Designing a nanobody against a PD-(D/E)XK nuclease domain protein, one mutant at a time

The target is a PD-(D/E)XK nuclease domain-containing protein from Lachnospiraceae, and the sequence used here may be one domain of it. PD-(D/E)XK proteins form a large superfamily that includes many enzymes that cut nucleic acids.

Target sequence: MAEQFCQALFDGKAAEVESLLNLYLQMTVSVRDTFVRKSLKENFYHGILLGILSYKNDWRVSSNRESGEGFSDIVIEAGNAETGIVIEVKYTDEKKDLERDCRKALEQIRDKDYTQTLWKDGYKKMVQYGISFHLKQCCVMEEEMQRKRNREGALSSYNLL

The binding site is mostly helical. Tyr24, Met27, Leu40, Phe44, Ile48, Leu50, Ile52 and Tyr55 give it a greasy character, and Gly47 and Gly51 lie among them. Around this surface, loops contribute Met1, Ser30, Thr34, Phe35 and Phe71. Charge comes from Arg32, Asp33 and Arg37 in loops and from Arg65 on a strand.

The binder is a nanobody, a single antibody domain that reaches its target mainly through three loops, CDR1, CDR2 and CDR3. Its residues are numbered sequentially along the chain, not by an antibody scheme.

Starting nanobody sequence: QVQLVESGGGLVQPGGSLRLSCAASRSVSEFLIVGWYRQAPGKERESVASHNKYTGTYYADSVKGRFTISRDNAKNTVYLQMNSLKPEDTAVYYCTTFDLRRIETSWGQGTQVTVSS

Predicted complex (target, then binder):
């Protein structure tokens, strides 16, 4: 299961990632009745993701405790420095808003500067994931970007969609 | 399937302390999540405390600062230290574990905690 999840994550297969993650969520307990703040609810799902990712010993997974009780985005360095993966997690209060918040999560990754740092480190491809959670359900959206040198040699990124 | 056996419940006066134990039939280091839930009469089951191997410890607001979850890997045991107990803490307390590799949640049978004068 964890190997299949990690392979789908690497390959940019958002629907498969979502399906497998939903399976994990069905087999764990709900968080909704315990925590008031959204950041604490997000930390619960964040921990599940980190647990699954620990299967890939050859991946470098980064996510740091920030001020307060939140965690930074999950950044993954995979494939001998060829592929970077970035995951933004959101908790959604109502099931009807799951896709909206998933899209917002993906947009927030775009506004962050992960791609410039990884392009400088030699990464050629980024797969960016927005994941929103509600109780035992999730929505997963991805965007793949490849490194492209402009005509002046500066690195840039672009959406392959 | 892992067996979980709780102990340490009982009757205690308000302001008192109890330590709940949950003995596991497998190493507690194998669980991604260990936790304690409680269910009071007429109420839904609620999470009290949990520990995620990678992201740390979480407490319900109603018990934060009074309760402490811990693992003892040598004894294969999860603990809940409960201090400054209140009548509102009266419930059946359940140990729970999540084994990520097996995709398996396990529950103990529960131990009664009663806080009463």

In the starting model, CDR1 places Leu32 on target Ile48 and Ile33 on target Phe44. CDR2 covers the middle of the site with Asn52, Tyr54, Thr55 and Tyr58. CDR3 adds Phe98, Leu100 and Ile103, which lie against the greasy helices. Every structure and every binding outcome described here is computed; none has been measured in a laboratory.

Each mutant below is built from the best design so far, called the reference, and replaces it only if it is predicted to bind better.

Problem: What happens when Thr55→Phe and Tyr59→Thr in CDR2 are combined with Phe98→Arg in CDR3? In the reference, Thr55 touches target His46, Gly47 and Phe71, and its backbone hydrogen-bonds to Arg65. Tyr59 only grazes Thr34, while Phe98 rests on Met27 and Thr28.

Solution: The mutant is predicted to bind far worse, and the reference stays. The model finds no reliable placement for it, so there are no new contacts to read. One likely contributor is Arg98, which brings a charge to a spot where an aromatic ring had met Met27. The three changes cannot be separated.

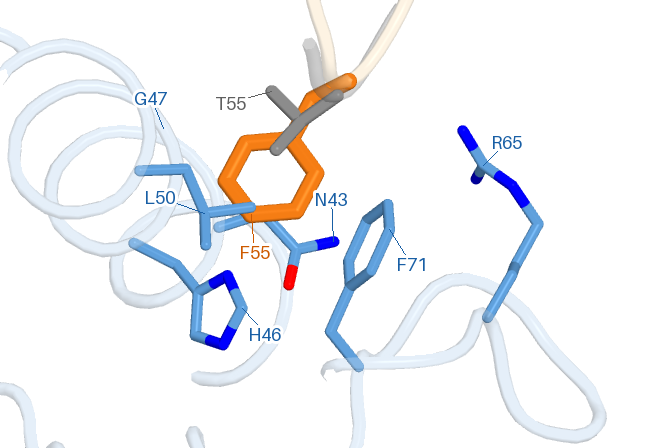
Thr55→Phe laid onto the earlier design's pose, with the old side chain in gray, the new one in orange and target residues including His46, Gly47, Arg65 and Phe71 in blue. Here and below, any dashes link polar atoms that lie close in one sampled model; only those that persist from model to model count as bonds in the text.

Problem: Can the binder take Leu32→Ser in CDR1, Tyr58→Asn in CDR2 and Ile103→Leu in CDR3 together? Leu32 sits on target Ile48, Tyr58 on Phe35 and Asn43, and Ile103 on Met1, Tyr24 and Met27.

Solution: This mutant strongly underperforms in silico, so the reference is unchanged. Its position on the target can't be modelled with confidence. Two of the changes swap large, mostly nonpolar side chains for small polar ones, which probably costs greasy contact. Ile103→Leu is much milder, but this mutant can't show its separate effect.

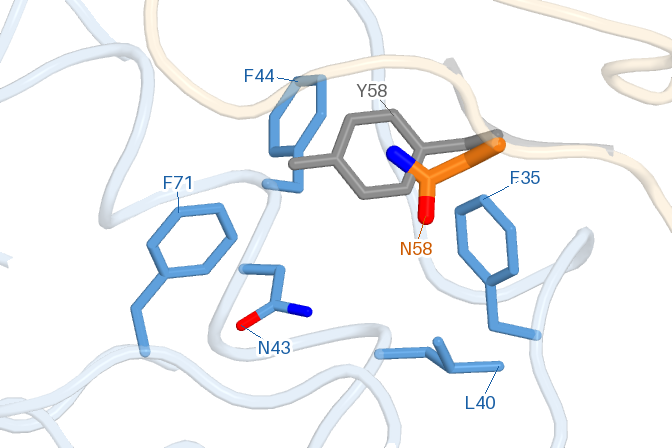
Tyr58→Asn laid onto the earlier design's pose, near target Phe35, Leu40, Asn43 and Phe44.

Problem: What do Tyr54→Met in CDR2 and Thr96→Trp in CDR3 do as a pair? Tyr54 covers target Leu50, Gly51 and Ser54 and hydrogen-bonds to Ser54. Thr96 makes only slight contact with Val29.

Solution: The pair is predicted to be very harmful, and the reference holds. The model gives no dependable pose. Methionine cannot replace the hydrogen bond from the tyrosine side chain, which may matter, but tryptophan is also a big addition at position 96. The result doesn't say which change is responsible.

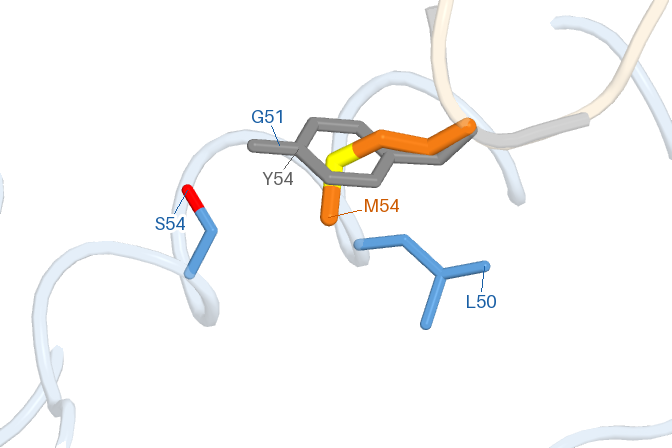
Tyr54→Met laid onto the earlier design's pose, beside target Leu50, Gly51 and Ser54.

Problem: How does the interface respond to Ile33→Gln in CDR1 with Ile103→Tyr in CDR3? Ile33 meets target Phe44, and Ile103 lies against Met1, Tyr24 and Met27.

Solution: The complex is predicted to be strongly destabilized, so the reference remains in place. Once more, no trustworthy arrangement comes out of the model. Both positions face nonpolar or aromatic target residues, and a polar glutamine is probably a poor partner for Phe44. The share owed to Tyr103 is unknown.

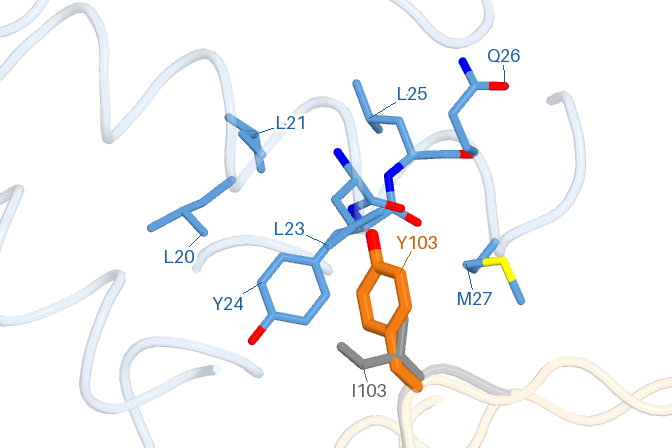
Ile103→Tyr laid onto the earlier design's pose, with target Leu23, Tyr24 and Met27 among the residues drawn.

Problem: What if Tyr54→Met is paired with Tyr58→Asp, both in CDR2? Tyr54 still covers Leu50, Gly51 and Ser54 on the target, with a hydrogen bond to Ser54, and Tyr58 touches Phe35 and Asn43.

Solution: This mutant outperforms the reference in silico by a wide margin and becomes the new reference. Asp58 forms a salt bridge with target Arg65, a sensible match of opposite charges. Met54 keeps Leu50 and Ser54 but gives up Gly51 and the hydrogen bond. Elsewhere, binder Leu100 gains contact with Tyr55. The new salt bridge is a plausible reason for the gain, though the two changes arrive together.

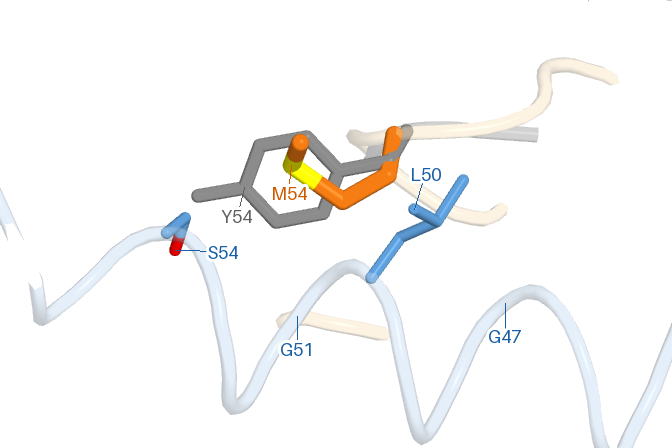
Tyr54→Met in the modelled complex, with target Gly47, Leu50, Gly51 and Ser54.

Problem: What do three CDR3 changes, Thr96→Trp, Ile103→Leu and Thr105→Ser, do together? Thr96 barely reaches target Val29. Ile103 covers Met1, Tyr24 and Met27, and Thr105 touches Val29 while its side chain hydrogen-bonds to the backbone of Met27.

Solution: The mutant is predicted to bind better, and it becomes the reference. Leu103 keeps all three of its neighbours. Ser105 still touches Val29, but its hydrogen bond now goes to the backbone of Val29. Trp96 makes no more contact than threonine did, and binder Tyr37 and Phe98 lose their contacts with Val29 and Met27 respectively. The contacts listed don't explain the improvement, and no single change can claim it.

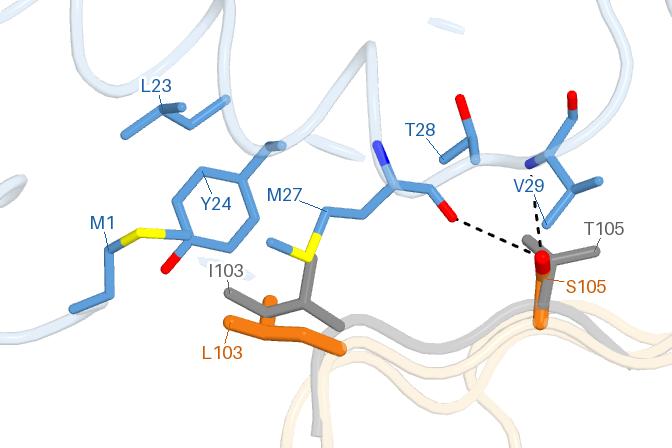
Ile103→Leu and Thr105→Ser, with target Met1, Tyr24, Met27, Thr28 and Val29.

Problem: How much depends on the side chain of Asn52 in CDR2? Asn52→Ala is tested alone. The asparagine sits against target Gly47.

Solution: The change is predicted to be severely harmful, and the reference stays. The model no longer offers a believable pose. Alanine is smaller and has no polar group on its side chain, so it probably cannot do asparagine's job beside Gly47. As the only change, it ties the loss directly to this position.

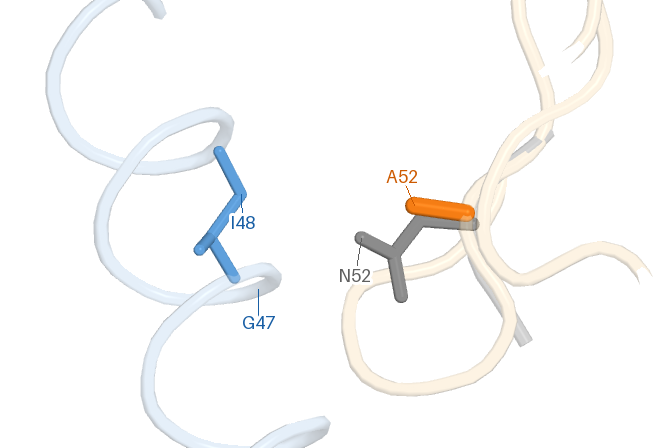
Asn52→Ala laid onto the earlier design's pose, next to target Gly47 and Ile48.

Problem: Does a greasy interface welcome larger rings at Ile33→Phe in CDR1 and Leu100→Phe in CDR3? Ile33 faces target Phe44, and Leu100 lies on Tyr24, Gly51 and Ile52.

Solution: The mutant is predicted to bind far worse, leaving the reference as it was. No confident placement emerges. Both new side chains are still nonpolar, so lost greasiness is not the obvious cause; their extra bulk may be, at one position or both.

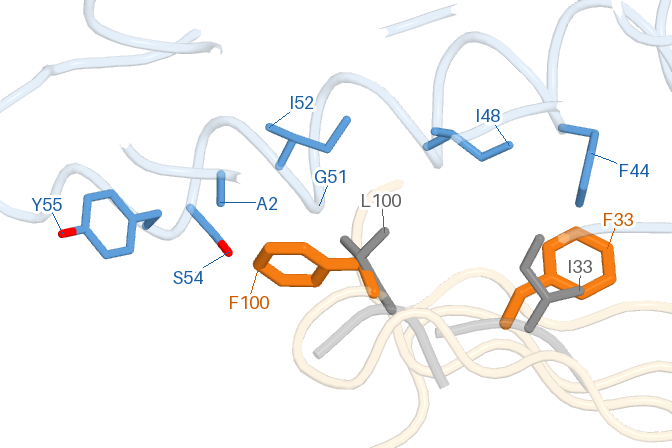
Leu100→Phe and Ile33→Phe, with target Phe44, Ile48, Gly51, Ile52 and Tyr55 among the residues drawn.

Problem: Can Ser50 in CDR2, which makes no steady contact with the target, be put to use? The single change is Ser50→Leu.

Solution: It is predicted to be helpful, and the mutant becomes the reference. Leu50 reaches two aromatic target residues, Phe35 and Phe44. Swapping a small polar side chain for a nonpolar one suits that pair, which probably accounts for the gain. There is a price: binder Asp61 loses its packing against Arg37, and Leu103 loses Met27, but the predicted balance is still favorable.

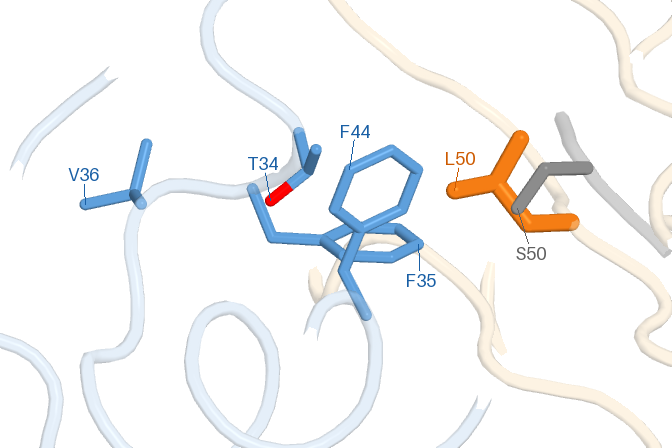
Ser50→Leu, with target Thr34, Phe35, Val36 and Phe44.

Problem: What do Met54→Trp in CDR2 and Leu100→Tyr in CDR3 do together? Met54 touches target Leu50 and Ser54. Leu100 fits against Tyr24, Gly51, Ile52 and Tyr55.

Solution: They are predicted to destabilize the complex strongly, so the reference stands. The model can't settle on where this mutant sits. Both replacements are larger and aromatic, and crowding is a reasonable suspicion. Which of the two does the damage can't be told from this pair.

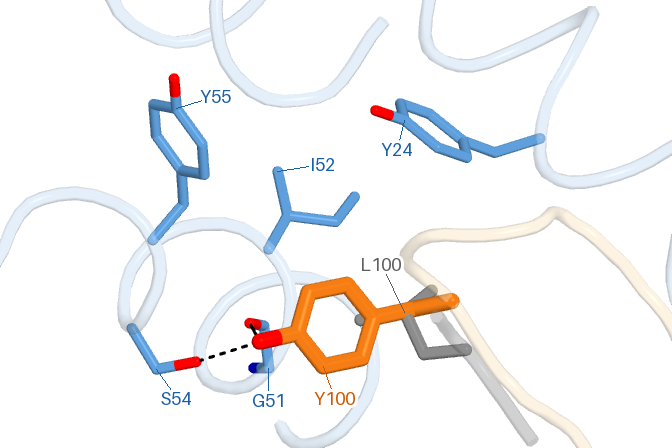
Leu100→Tyr, with target Tyr24, Gly51, Ile52, Ser54 and Tyr55.

Problem: Does position 98 in CDR3 tolerate Phe98→Pro? In the present reference, Phe98 rests on target Thr28.

Solution: No; this mutant underperforms badly in silico, and the reference is kept. Its pose is lost. Proline is smaller than phenylalanine and restricts the backbone, so it may disturb the shape of CDR3 as well as weaken the contact. Here the loss belongs to one change.

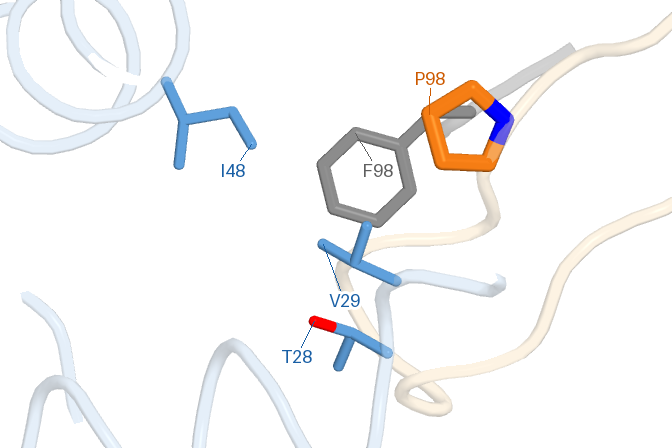
Phe98→Pro laid onto the earlier design's pose, near target Thr28, Val29 and Ile48.

Problem: What follows from Met54→Leu in CDR2 with Trp96→Thr in CDR3? Met54 touches target Leu50 and Ser54, and Trp96 now lies against Phe44.

Solution: The pair is predicted to be very harmful, and the reference does not move. No usable pose remains. Leucine resembles methionine in being nonpolar, whereas threonine gives up a large aromatic surface near Phe44, so the second change is the likelier culprit. That is only an inference, because neither is tested alone here.

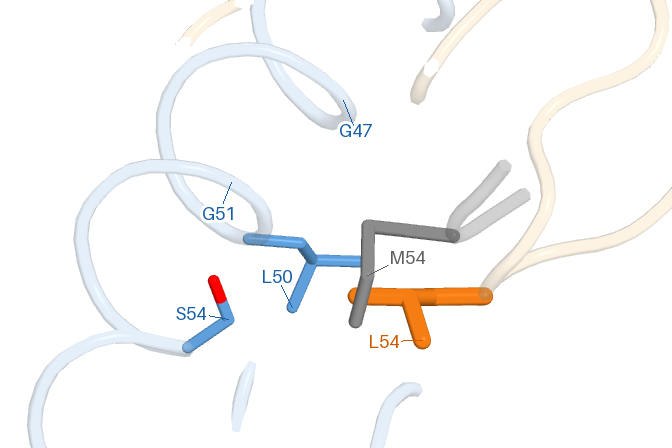
Met54→Leu, with target Gly47, Leu50, Gly51 and Ser54.

Problem: Does Phe98 need its aromatic ring? Phe98→Leu keeps a nonpolar side chain at the position that touches target Thr28.

Solution: The change is predicted to be harmless, with binding about the same, so the reference is retained. Leu98 still rests on Thr28, and Trp96 gains a hydrogen bond to Ser30. A nonpolar side chain without a ring appears to be enough here.

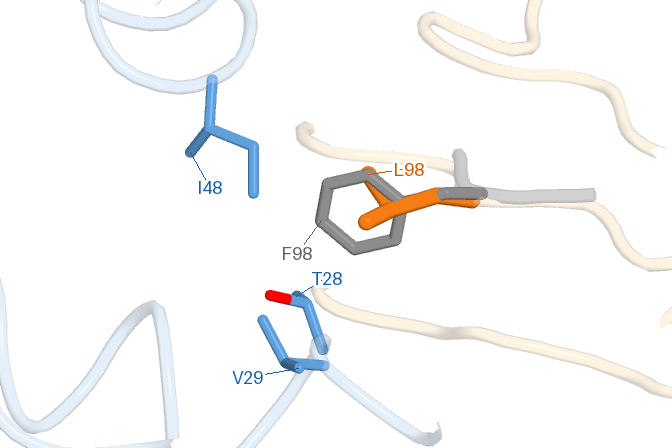
Phe98→Leu, with target Thr28, Val29 and Ile48.

Problem: What does Asp58 in CDR2 contribute? Asp58→Tyr restores the starting residue. The aspartate touches target Phe35, Leu40 and Asn43, hydrogen-bonds to Asn43 and forms a salt bridge with Arg65.

Solution: The mutant is predicted to bind far worse, and the reference keeps its aspartate. Tyr58 still touches Phe35 and Asn43, but the contact with Leu40, the hydrogen bond and the salt bridge are gone. Leu103 recovers Met27, which is not enough to compensate. Losing the negative charge opposite Arg65 is the likeliest reason.

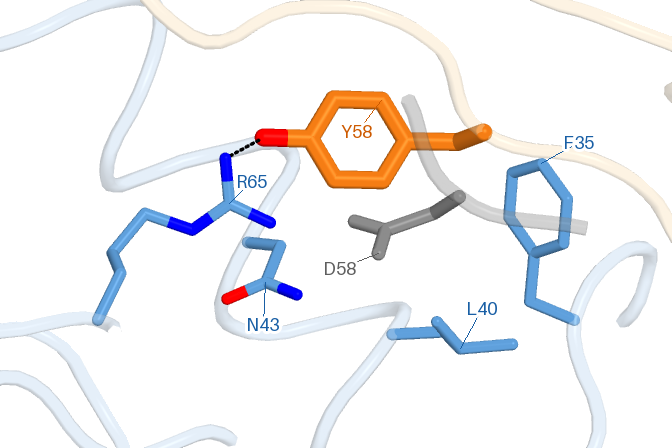
Asp58→Tyr, with target Phe35, Leu40, Asn43 and Arg65.

Problem: And what of the other early CDR2 change? Met54→Tyr also restores a starting residue, at the position that touches target Leu50 and Ser54.

Solution: Predicted binding is essentially unchanged, so the reference stays. Tyr54 regains Gly51 and the hydrogen bond to Ser54, yet these bring no predicted advantage. In this background, both side chains appear to serve equally well.

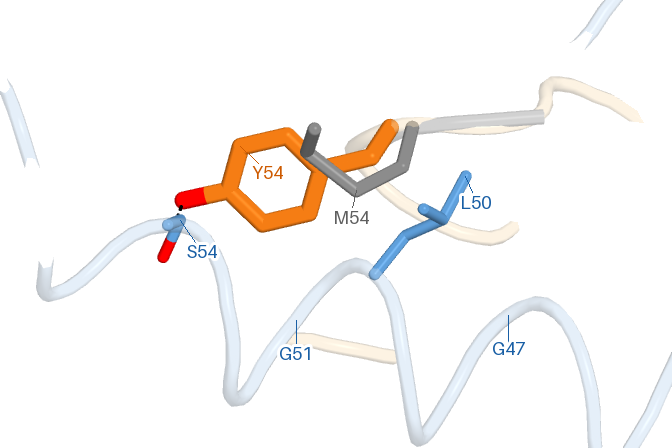
Met54→Tyr, with target Gly47, Leu50, Gly51 and Ser54.

Problem: How does the binder fare with Asn52→Ser in CDR2 plus Leu100→Gln and Leu103→Glu in CDR3? The Asn52 side chain hydrogen-bonds to the backbone of target Gly47. Leu100 covers Tyr24, Gly51, Ile52 and Tyr55, and Leu103 covers Met1 and Tyr24.

Solution: It fares far worse in prediction, and the reference is untouched. The model yields no firm pose. Polar Gln100 and charged Glu103 replace leucines on a largely nonpolar surface, a probable mismatch, while the shorter Ser52 may add to the trouble. The effects remain tangled.

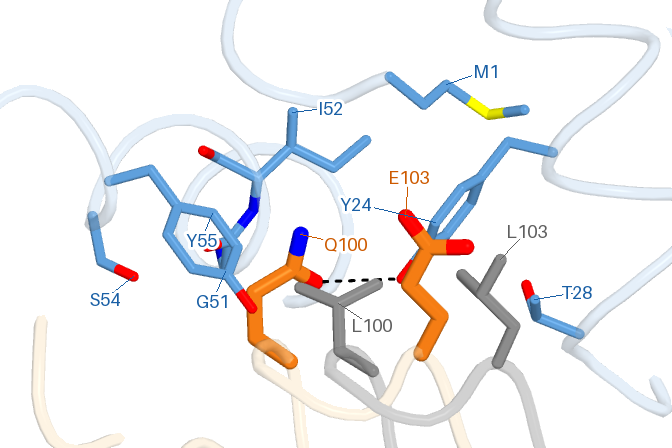
Leu100→Gln and Leu103→Glu, with target Met1, Tyr24, Gly51, Ile52 and Tyr55 among the residues drawn.

Problem: Can a charged side chain work at the edge of CDR3? The change is Ser105→Glu, where serine only brushes target Thr28 and Ser30.

Solution: It is predicted to be neutral, and the reference remains. Glu105 touches Thr28, Val29 and Ser30 and hydrogen-bonds to both the side chain and the backbone of Ser30. The added contacts don't translate into better predicted binding, and the contacts alone don't say why.

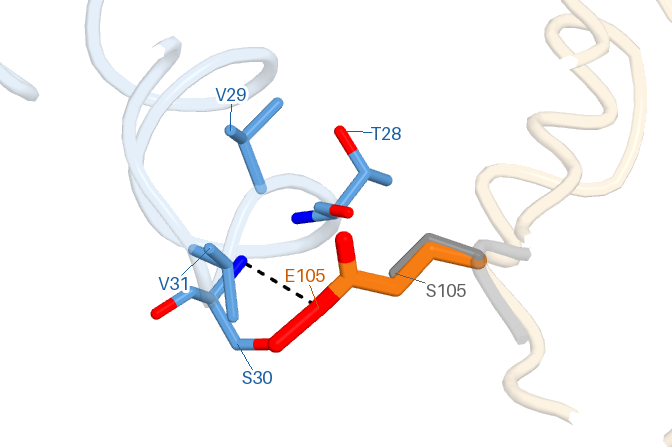
Ser105→Glu, with target Thr28, Val29, Ser30 and Val31.

Problem: What do Phe98→Trp and Ser105→Ala, both in CDR3, do in combination? Phe98 rests on target Thr28, and Ser105 lightly touches Thr28 and Ser30.

Solution: The mutant is predicted to bind far worse, so the reference survives. Trp98 actually gains ground locally, touching Thr28 and Ile48 and hydrogen-bonding to the backbone of Met27, while Ala105 only skims Met27. The losses lie elsewhere: Ser47 leaves Phe35, Asn52 loses its hydrogen bond to Gly47, and Asp58 loses its salt bridge with Arg65. The larger tryptophan may shift the binder, though the two changes can't be separated.

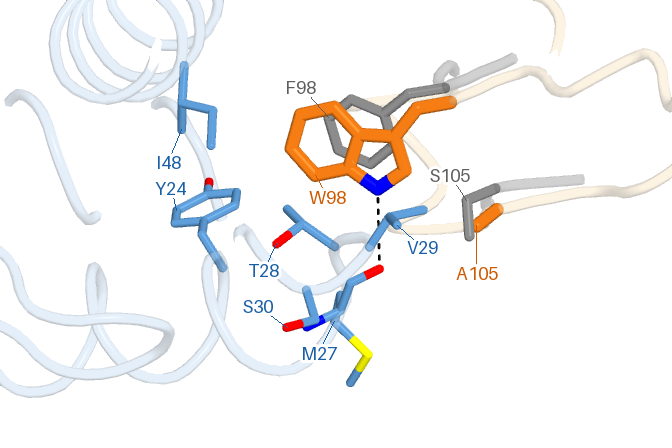
Phe98→Trp and Ser105→Ala, with target Met27, Thr28, Ser30 and Ile48 among the residues drawn.

The overall best design is therefore the reference that carries Ser50→Leu, Tyr54→Met, Tyr58→Asp, Thr96→Trp, Ile103→Leu and Thr105→Ser. It is predicted to bind far better than the starting nanobody, with a confidently modelled interface.

Final nanobody sequence: QVQLVESGGGLVQPGGSLRLSCAASRSVSEFLIVGWYRQAPGKERESVALHNKMTGTDYADSVKGRFTISRDNAKNTVYLQMNSLKPEDTAVYYCWTFDLRRLESSWGQGTQVTVSS

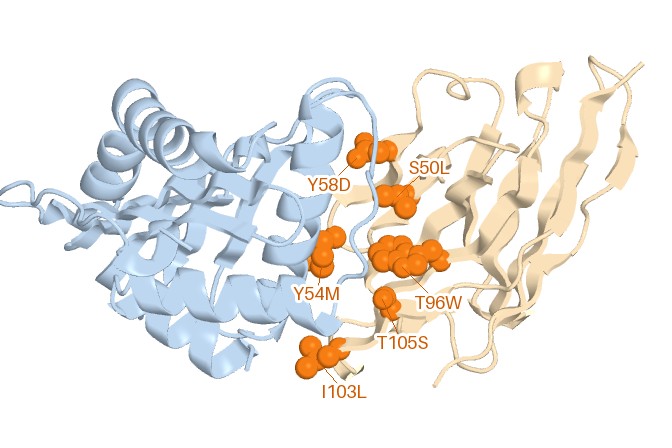
The whole final complex, with the target in pale blue, the binder in pale orange and the side chains that differ from the start as orange spheres.

What does this target want from a binder? The predictions favor a nonpolar core with a few well-placed polar contacts. The clearest polar lesson is at position 58, where aspartate pairs with target Arg65 and going back to tyrosine alone is costly. Asn52 also looks essential beside Gly47: alanine alone is predicted to be very harmful, and serine appears only in a failed combination.

Among the greasy positions, leucine at 50 is favored because it reaches Phe35 and Phe44. Position 98 accepts phenylalanine or leucine but not proline; arginine and tryptophan fail there only alongside other changes. Leucine at 100 is best kept, since phenylalanine, tyrosine and glutamine all appear in poor mutants, though never alone. With similar caution, isoleucine suits position 33 opposite Phe44, and isoleucine or leucine suits 103 near Met1 and Tyr24, where tyrosine and glutamate come with losses.

Other positions are more forgiving or less certain. Methionine and tyrosine are equivalent at 54 in the later background, and serine and glutamate are equivalent at 105. Tryptophan at 96 belongs to a helpful group, but its own share is unproven. The predictions advise against putting polar or charged groups on the nonpolar helices, adding bulk where the fit is already close, and assuming that more contacts mean stronger binding.